# Fitting an antibody to a helix-turn-helix domain protein

How do you grip a surface that mixes oily side chains with charged ones? Covering hydrocarbon releases water, but covering a polar group costs energy unless the binder offers it a partner. This site on a helix-turn-helix domain protein poses both problems, with aromatic and aliphatic residues close to lysine and glutamate.

Target sequence: MGGNAYTDGLNYDLIKKAVHGEKDALEEILRVYEPFHNALVTREVIGPDGKIHKEIDEDKKIQVQMHLLEVIQTKWRELI

Starting antibody Fv: VH: EVQLLESGGDLIQPGGSLRLSCAASGVTLSLYPISWVRQAPGKGLEWVSIIYFRGRTRYADSVKGRFTISRDNSKNTLYLQMHSLRAEDTAVYYCARLTLLFYFDVWGKGTTVTVSS VL: DIVMTQSPSFLSASVGDRVTITCRASQGLGYDLAWYQQKPGKAPKLLIQAIAVLHSGVPSRFSGSGSGTEFTLTISSLQPEDFATYYCQQGEGLPYTFGQGTKVEIK

Co-folded model of the target and the binder:
């Protein structure tokens, strides 16, 4: 398993389109990052059965997705 | 398996020049930003330089004008050309892959540069 | 430049101890905070990315937390192979900077 699986599906053309705000490119990058964001925002809660379950904090997931969009249009300009 | 292997470190006098190489296998270097990061004896890590997808380069202030990073895509090899070397450039030099989340996930073994009279 | 300051610089601990290392940034960071482990004579090895996401193959006794300007690396039960120097690193802006390191030694 590669140590950087989250970025293996990204290429220069996709990144360039995303930096310029192209909607389809931004959506594809969000899709590529979704497993990473899910891992980042998973929390433990006590379920109806009294046992500890893992669930995604949906408010935090929106926050990290919005942050990625900002990063793409700022910091990712350095990459191209 | 991704591997980065540095070479070219040596003992050199102040004012001298060296070229470091970083040969990559299991990864195409042009698909990732690649950096040089150095570590002086007994000290911490210092980012030195980076080259991006299309060859844009950036440098730490401490090395600007003296060091040049470059990449030969046909050889899948990164270079650091160092000029006007100073005692404070003495370090182990690593090449390291930067991810798009801005951390270094793959590191080479390092090559040692010693600048001493 | 974003200055990264680790505390403590040196820590003496026993196998089984809970160890916490703090990293402070001179300005607020987003999620671009990583932790590395380095053993003598070896290259740094990525432990944690994006504040809290364990790198592949890193044992679950390692955890990260924090936000803004203050971040922590925790080892819940120190093992013999964990005696090393630990570095935080910010990727928010150039130049990418590292903390000065925290050396963890056997007591």
């Amino acid at each position: 398993m590669g140590g950087n699986a989250y970025t293996d599906g990204l290429n220069y053309d996709l990144i360039k389109k995303a930096v310029h705000g192209e909607k389809d490119a931004l959506e594809e990058i969000l899709r590529v990052y979704e497993p990473f964001h899910n891992a980042l925002v998973t929390r433990e809660v006590i379920g109806p059965d009294g046992k500890i379950h893992k669930e995604i904090d949906e408010d935090k997931k929106i926050q990290v997705q919005m942050h990625l969009l900002e990063v793409i249009q700022t910091k990712w300009r350095e990459l191209i | 398996e991704v591997q980065l292997l540095e070479s070219g470190g040596d003992l050199i006098q102040p004012g001298g020049s060296l070229r470091l190489s970083c040969a990559a296998s299991g990864v195409t270097l042009s698909l990732y930003p690649i950096s040089w990061v150095r570590q002086a004896p007994g000290k911490g890590l210092e980012w030195v330089s980076i080259i991006y997808f299309r060859g844009r380069t950036r440098y730490a202030d401490s090395v600007k004008g003296r060091f040049t990073i470059s990449r030969d895509n046909s050889k899948n090899t990164l270079y650091l050309q160092m000029h006007s070397l100073r005692a404070e450039d003495t370090a182990v030099y690593y090449c390291a892959r930067l991810t798009l989340l801005f951390y270094f996930d793959v590191w080479g073994k390092g090559t040692t540069v010693t600048v001493s009279s | 430049d974003i200055v990264m300051t680790q505390s403590p610089s040196f820590l003496s601990a026993s196998v089984g101890d809970r160890v916490t290392i703090t990293c402070r940034a001179s300005q607020g960071l987003g999620y671009d905070l990583a932790w590395y482990q380095q053993k003598p004579g070896k290259a740094p090895k990525l432990l944690i990315q994006a504040i809290a996401v364990l790198h592949s193959g890193v044992p679950s006794r390692f955890s990260g937390s924090g936000s803004g300007t203050e971040f922590t690396l925790t080892i819940s039960s120190l093992q013999p192979e964990d005696f090393a120097t630990y570095y935080c690193q910010q990727g928010e802006g150039l130049p990418y900077t590292f903390g000065q390191g925290t050396k963890v030694e056997i007591k």

Nothing here is measured in a lab: structures and outcomes alike are computed predictions. HC and LC mark the antibody's heavy and light chains, each numbered sequentially, and residues without a prefix belong to the target. Each mutant is built on the best design so far, called the reference, and compared with it.

## HC F53P and LC H55Y

Do HC F53P and LC H55Y give better affinity than the reference?

Result: No, predicted affinity is poorer. In the reference, HC F53 in CDR-H2 rests against Y12, I15 and L79, while LC H55 in CDR-L2 touches G3. Proline removes an aromatic ring and constrains the backbone, but the mutant has no reliable pose, and neither substitution can be singled out.

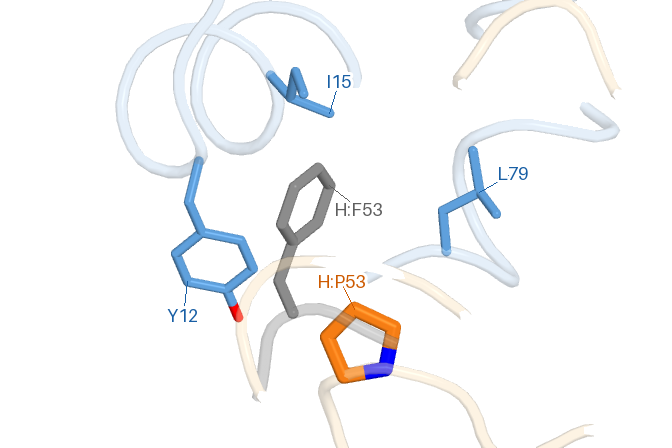
HC F53P beside Y12, I15 and L79, with the old side chain gray, the new one orange and target residues blue. In every panel, a dashed line is a polar contact in that particular model; the description keeps to bonds found in a majority of the models.

## HC R54F and LC D32Y

Imagine a version differing only by HC R54F and LC D32Y. How would its affinity compare?

Result: It is predicted to be far lower. HC R54 in CDR-H2 normally lies against Y12, and LC D32 in CDR-L1 forms a salt bridge with K75. Tyrosine cannot replace that charge pairing, which may contribute, although both positions change and the mutant's placement is uncertain.

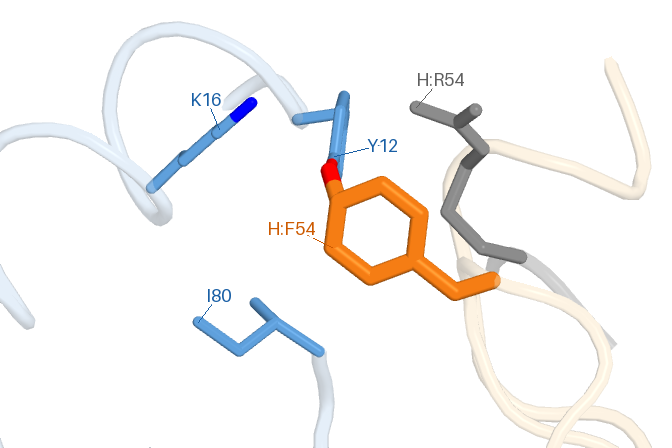
HC R54F with target Y12, K16 and I80.

## LC A52K

Would the LC A52K variant bind less well than the reference?

Result: No, it is predicted to bind better. This CDR-L2 alanine has no consistent contact with the target. Lysine lies against L40 and hydrogen-bonds to its backbone, so its extra reach probably helps. LC A52K is carried forward.

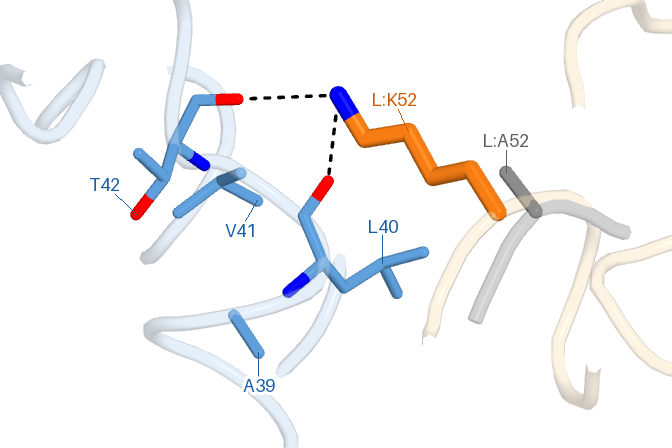
LC A52K with target A39, L40, V41 and T42.

## HC R58Y and HC L100K

Do HC R58Y and HC L100K improve on the reference's affinity?

Result: No, computed affinity is much poorer. HC R58 in CDR-H2 ordinarily pairs with E78. HC L100 in CDR-H3 nestles among T7, L10, I15 and W76, with a backbone hydrogen bond to W76. No dependable pose emerges, but removing a salt bridge and putting a charge in oily surroundings could both be costly.

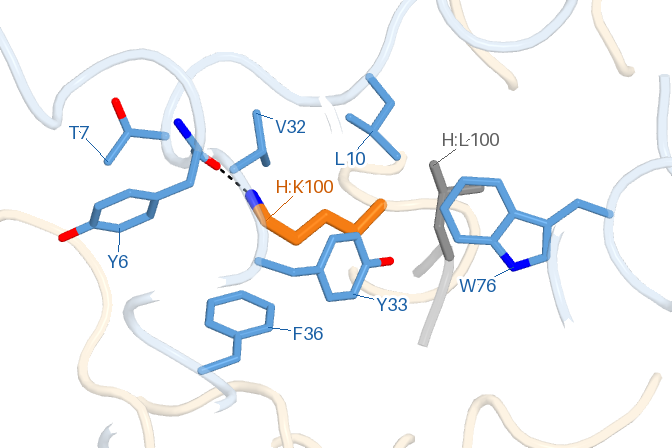
HC L100K with nearby target residues including L10, Y33 and W76.

## HC F53L

Suppose only HC F53L is introduced. How does affinity compare?

Result: Predicted affinity is lower. Leucine makes a backbone-to-backbone hydrogen bond with L79, and HC R54 picks up I80, but the ring's packing against Y12, I15 and L79 is gone. This patch seems to prefer a broad aromatic face.

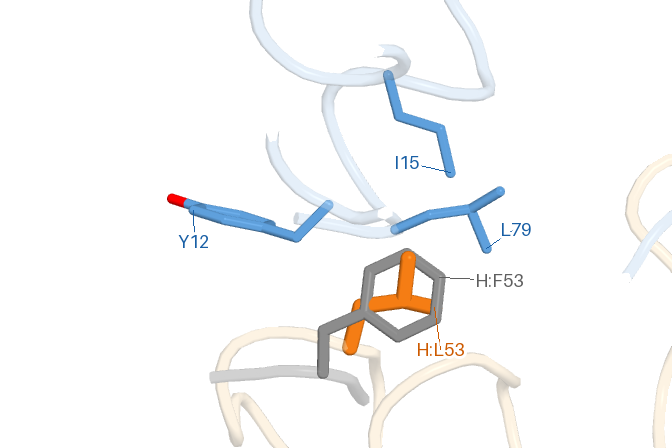
HC F53L with target Y12, I15 and L79.

## LC Y31I and LC E92D

Would a variant with LC Y31I and LC E92D bind less well?

Result: Yes, it is expected to bind less well. LC Y31 in CDR-L1 spans L40, V64 and H67, whereas isoleucine reaches only H67. LC V53 also loses A39. Position 92 in CDR-L3 keeps its backbone hydrogen bond to K75, making the lost packing the likelier, though unproven, cause.

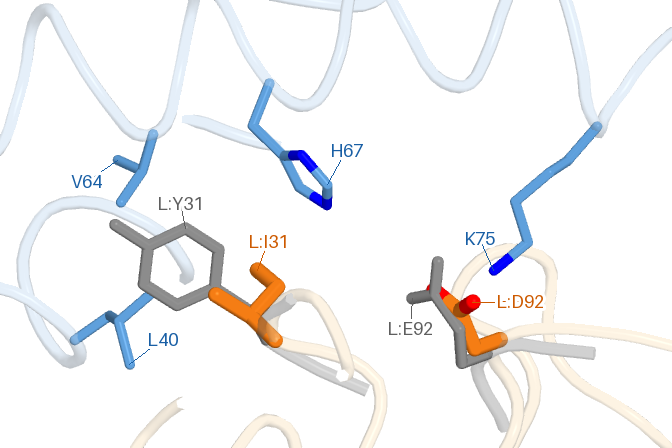
LC Y31I and LC E92D with target L40, V64, H67 and K75.

## HC R58Y

Does HC R58Y alone give better affinity?

Result: No, modelled affinity is poorer. Arginine's salt bridge with E78 gives way to a tyrosine that only grazes the glutamate, suggesting that the positive charge matters. The drop is smaller than when HC L100K comes along, which implicates that lysine too.

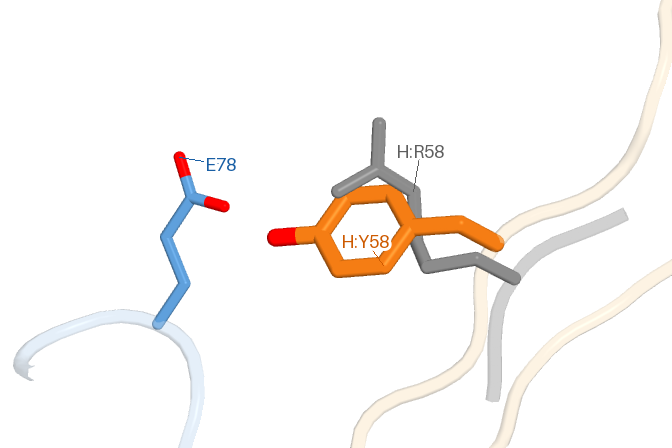
HC R58Y with target E78.

## HC F102M

Picture the reference with just HC F102M. What happens to affinity?

Result: It is predicted to fall. This CDR-H3 phenylalanine lies against K75 and W76. Methionine keeps only K75, and the backbone hydrogen bond from LC E92 to K75 disappears. A rigid ring probably fits beside tryptophan better than a flexible chain does.

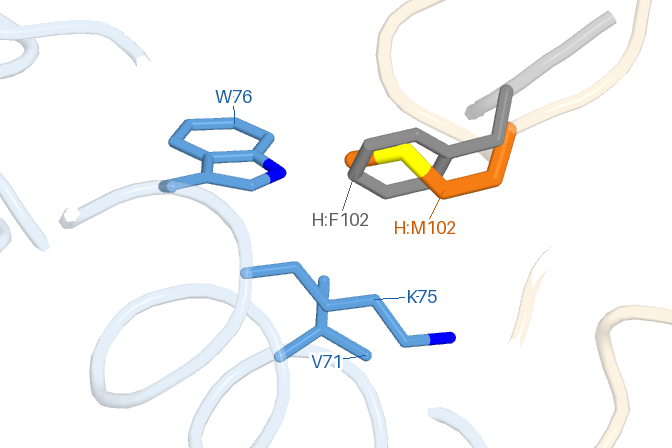
HC F102M with target V71, K75 and W76.

## HC D105A and LC K52S

Would HC D105A with LC K52S weaken binding?

Result: No, predicted binding is about the same. Serine gives up lysine's hydrogen bond and merely brushes L40. CDR-H3 position 105, previously without a stable contact, now skims N4, and HC F53 gains a backbone hydrogen bond with L79. Gains may offset losses, or the lysine's contacts may be dispensable. The reference keeps HC D105 and LC K52.

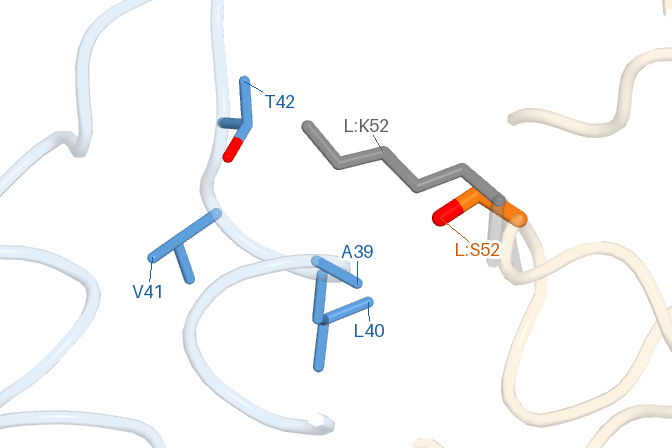
LC K52S with target A39, L40, V41 and T42.

## LC G30D

Does LC G30D give better affinity than the reference?

Result: Yes, predicted affinity improves. Glycine in CDR-L1 hardly reaches H67, while aspartate settles against it. A carboxylate can suit a histidine neighbor, although the model shows only packing here. LC G30D joins LC A52K in the reference.

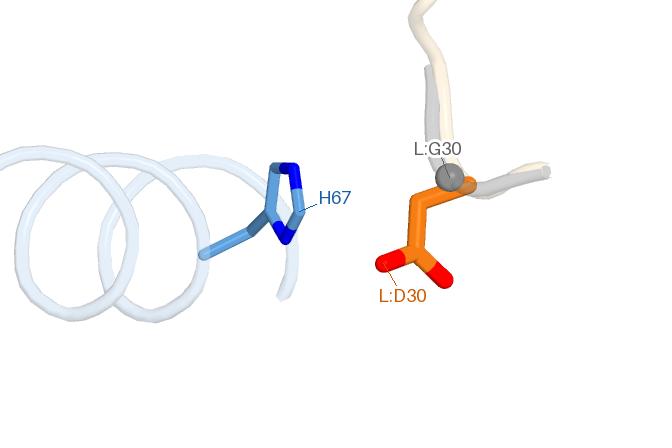
LC G30D with target H67.

## HC L100Y and LC E92R

Imagine adding HC L100Y and LC E92R. How would affinity compare?

Result: Computed affinity is far lower. The original leucine fits among L10, I15 and W76, and the glutamate's backbone bonds to K75. Tyrosine adds bulk, and arginine reverses a charge near that lysine. Either could hurt, and the pose is too uncertain to say which.

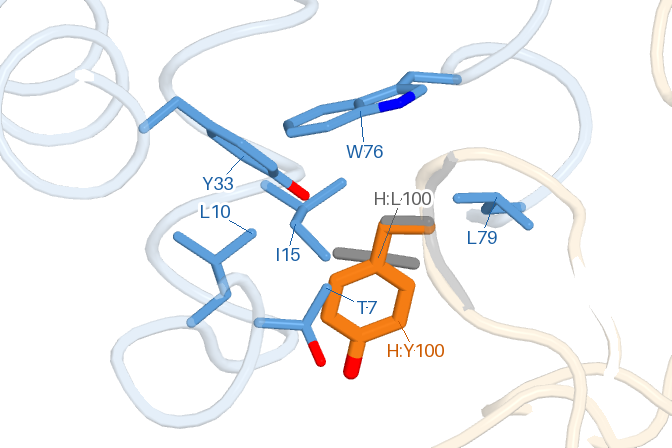
HC L100Y with surrounding target residues including L10, I15 and W76.

## HC L100F

Would the HC L100F variant bind less well?

Result: Yes, predicted binding is weaker. Phenylalanine retains leucine's packing and its backbone bond to W76, and also reaches T7 and L79. The contacts do not explain the loss, a reminder that touching more need not mean fitting better.

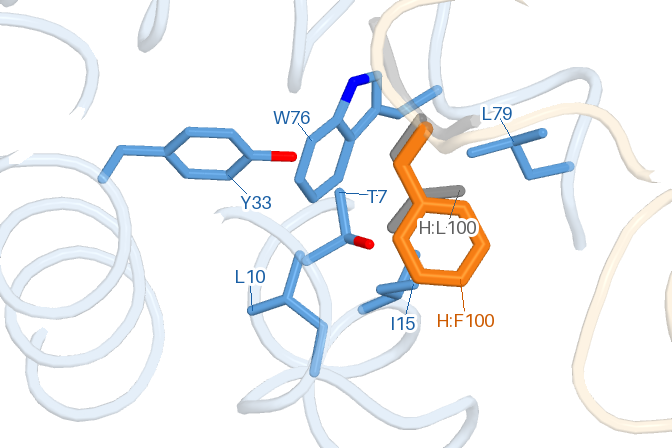
HC L100F with surrounding target residues including T7, W76 and L79.

## LC Y31S

Does LC Y31S improve affinity?

Result: No, predicted affinity is far poorer. Serine hydrogen-bonds to H67 but abandons L40 and V64, and the antibody shifts. LC Q49 and LC A50 leave F36, and LC K52 leaves L40. HC R56 meets E78, while LC D30 ends up near the like-charged E70. Tyrosine's bulk apparently helps seat the light chain.

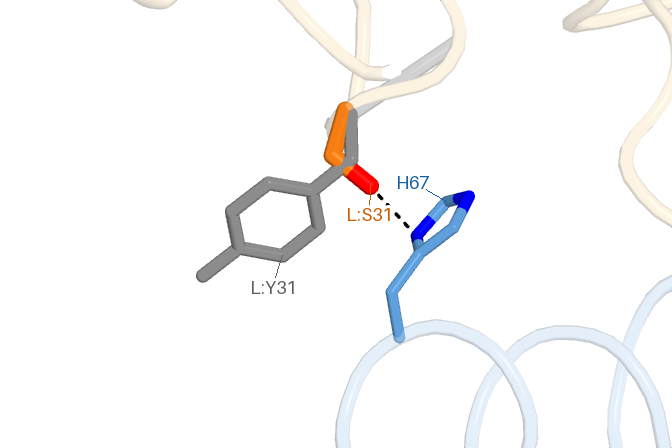
LC Y31S beside H67, with the old binder laid onto the new pose.

## HC R58P and HC L101G

Consider a version with HC R58P and HC L101G. Where would its affinity stand?

Result: Far below the reference, by prediction. The salt bridge to E78 vanishes, as does the packing of CDR-H3 position 101 on Y33 and F36. HC Y52 loses E78 and HC L100 loses L10. New contacts, HC R54 with I80 and HC F102 with L79, appear insufficient to compensate. Both substitutions could also disturb loop shape.

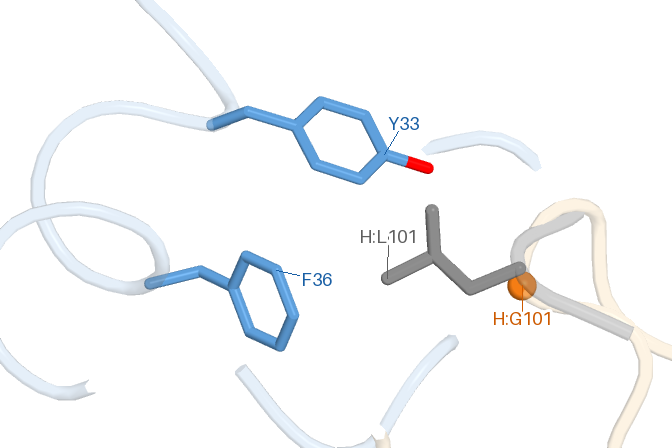
HC L101G with target Y33 and F36.

## HC L100I

Would HC L100I bind less well than the reference?

Result: Yes, much less well in the prediction. Leucine sits among L10, I15 and W76, yet its isomer yields no trustworthy pose. Isoleucine is similarly oily but branches closer to the backbone, so shape is the likely issue, perhaps affecting the backbone bond to W76.

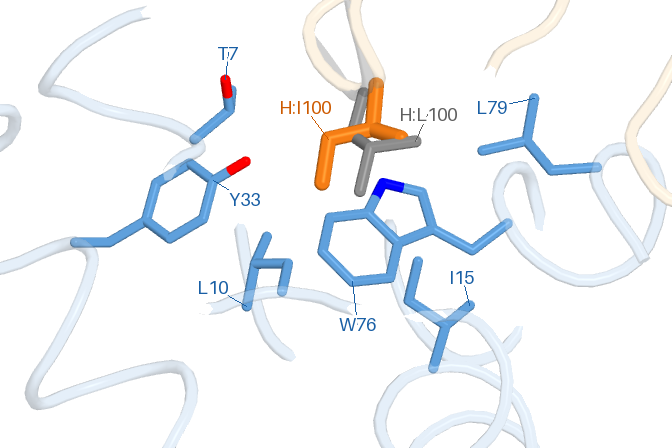
HC L100I with surrounding target residues including L10, I15 and W76.

## LC D30L and LC E92Q

Do LC D30L and LC E92Q give better affinity?

Result: No, modelled affinity is much poorer. Position 30 still meets H67, position 92 keeps its backbone bond to K75, and HC R54 gains I80, so the contacts offer no explanation. Both substitutions remove negative charge near H67 or K75, which may matter.

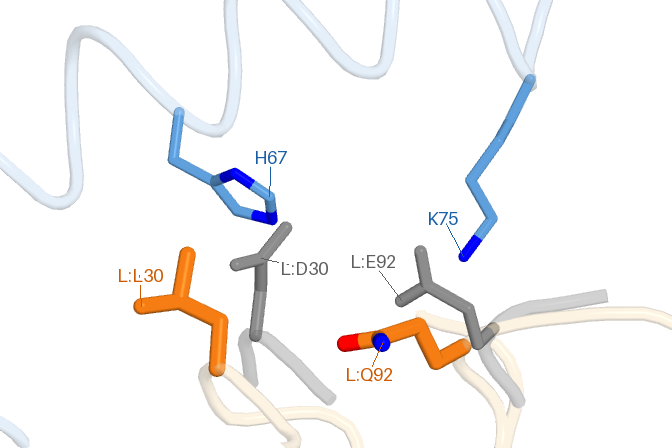
LC D30L and LC E92Q with target H67 and K75.

## HC F53Y and HC L101N

Imagine a version differing only by HC F53Y and HC L101N. How would its affinity compare?

Result: It is predicted to be far higher. Tyrosine loses I15 but keeps the packing on Y12 and L79 and the backbone bond with L79. Asparagine preserves leucine's contact with Y33 and F36 and adds a hydrogen bond to Y33. HC Y52 also gains a hydrogen bond to E78, and HC F102 reaches L79. Adding polar partners while retaining most packing plausibly helps, though neither substitution is tested alone. Both are kept.

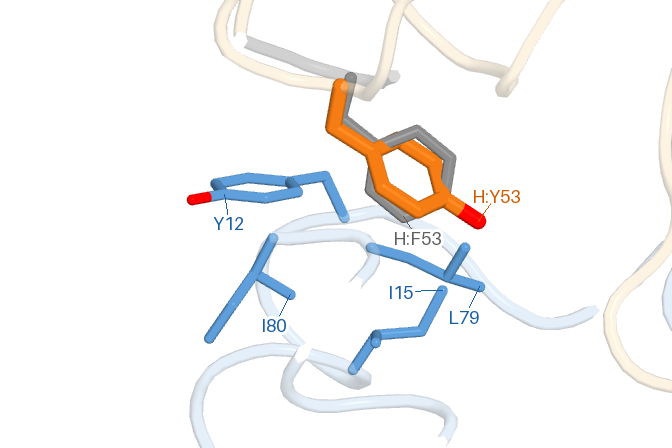
HC F53Y with target Y12, I15, L79 and I80.

## What this target wants

The best design combines HC F53Y, HC L101N, LC G30D and LC A52K. Its interface is confidently modelled, and its predicted affinity is far better than the starting antibody's.

Final sequence: VH: EVQLLESGGDLIQPGGSLRLSCAASGVTLSLYPISWVRQAPGKGLEWVSIIYYRGRTRYADSVKGRFTISRDNSKNTLYLQMHSLRAEDTAVYYCARLTLNFYFDVWGKGTTVTVSS VL: DIVMTQSPSFLSASVGDRVTITCRASQGLDYDLAWYQQKPGKAPKLLIQAIKVLHSGVPSRFSGSGSGTEFTLTISSLQPEDFATYYCQQGEGLPYTFGQGTKVEIK

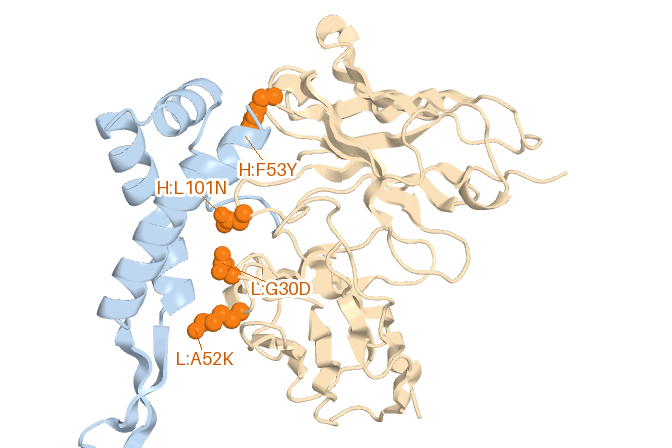
The final complex, with the target pale blue, the binder pale orange and side chains that differ from the start as orange spheres.

The predictions favor closely fitted packing at the heart of the interface: leucine at HC 100 among L10, I15 and W76, an aromatic ring at HC 53 against Y12 and L79, phenylalanine at HC 102 beside K75 and W76, and tyrosine at LC 31 across L40, V64 and H67.

Around these, they favor well-placed polar groups: arginine at HC 58 for E78, aspartate at LC 30 beside H67 and, alongside HC Y53, asparagine at HC 101 for Y33. Lysine at LC 52 reaches the target backbone, though it may be replaceable. LC D32, which pairs with K75, and LC E92 look worth keeping, on the weaker evidence of double mutants.

The changes to avoid, by these predictions, are trading the contacting rings for smaller or more flexible side chains, stripping charges from around E78 and K75, and enlarging or reshaping HC L100, where even an isomer fares poorly.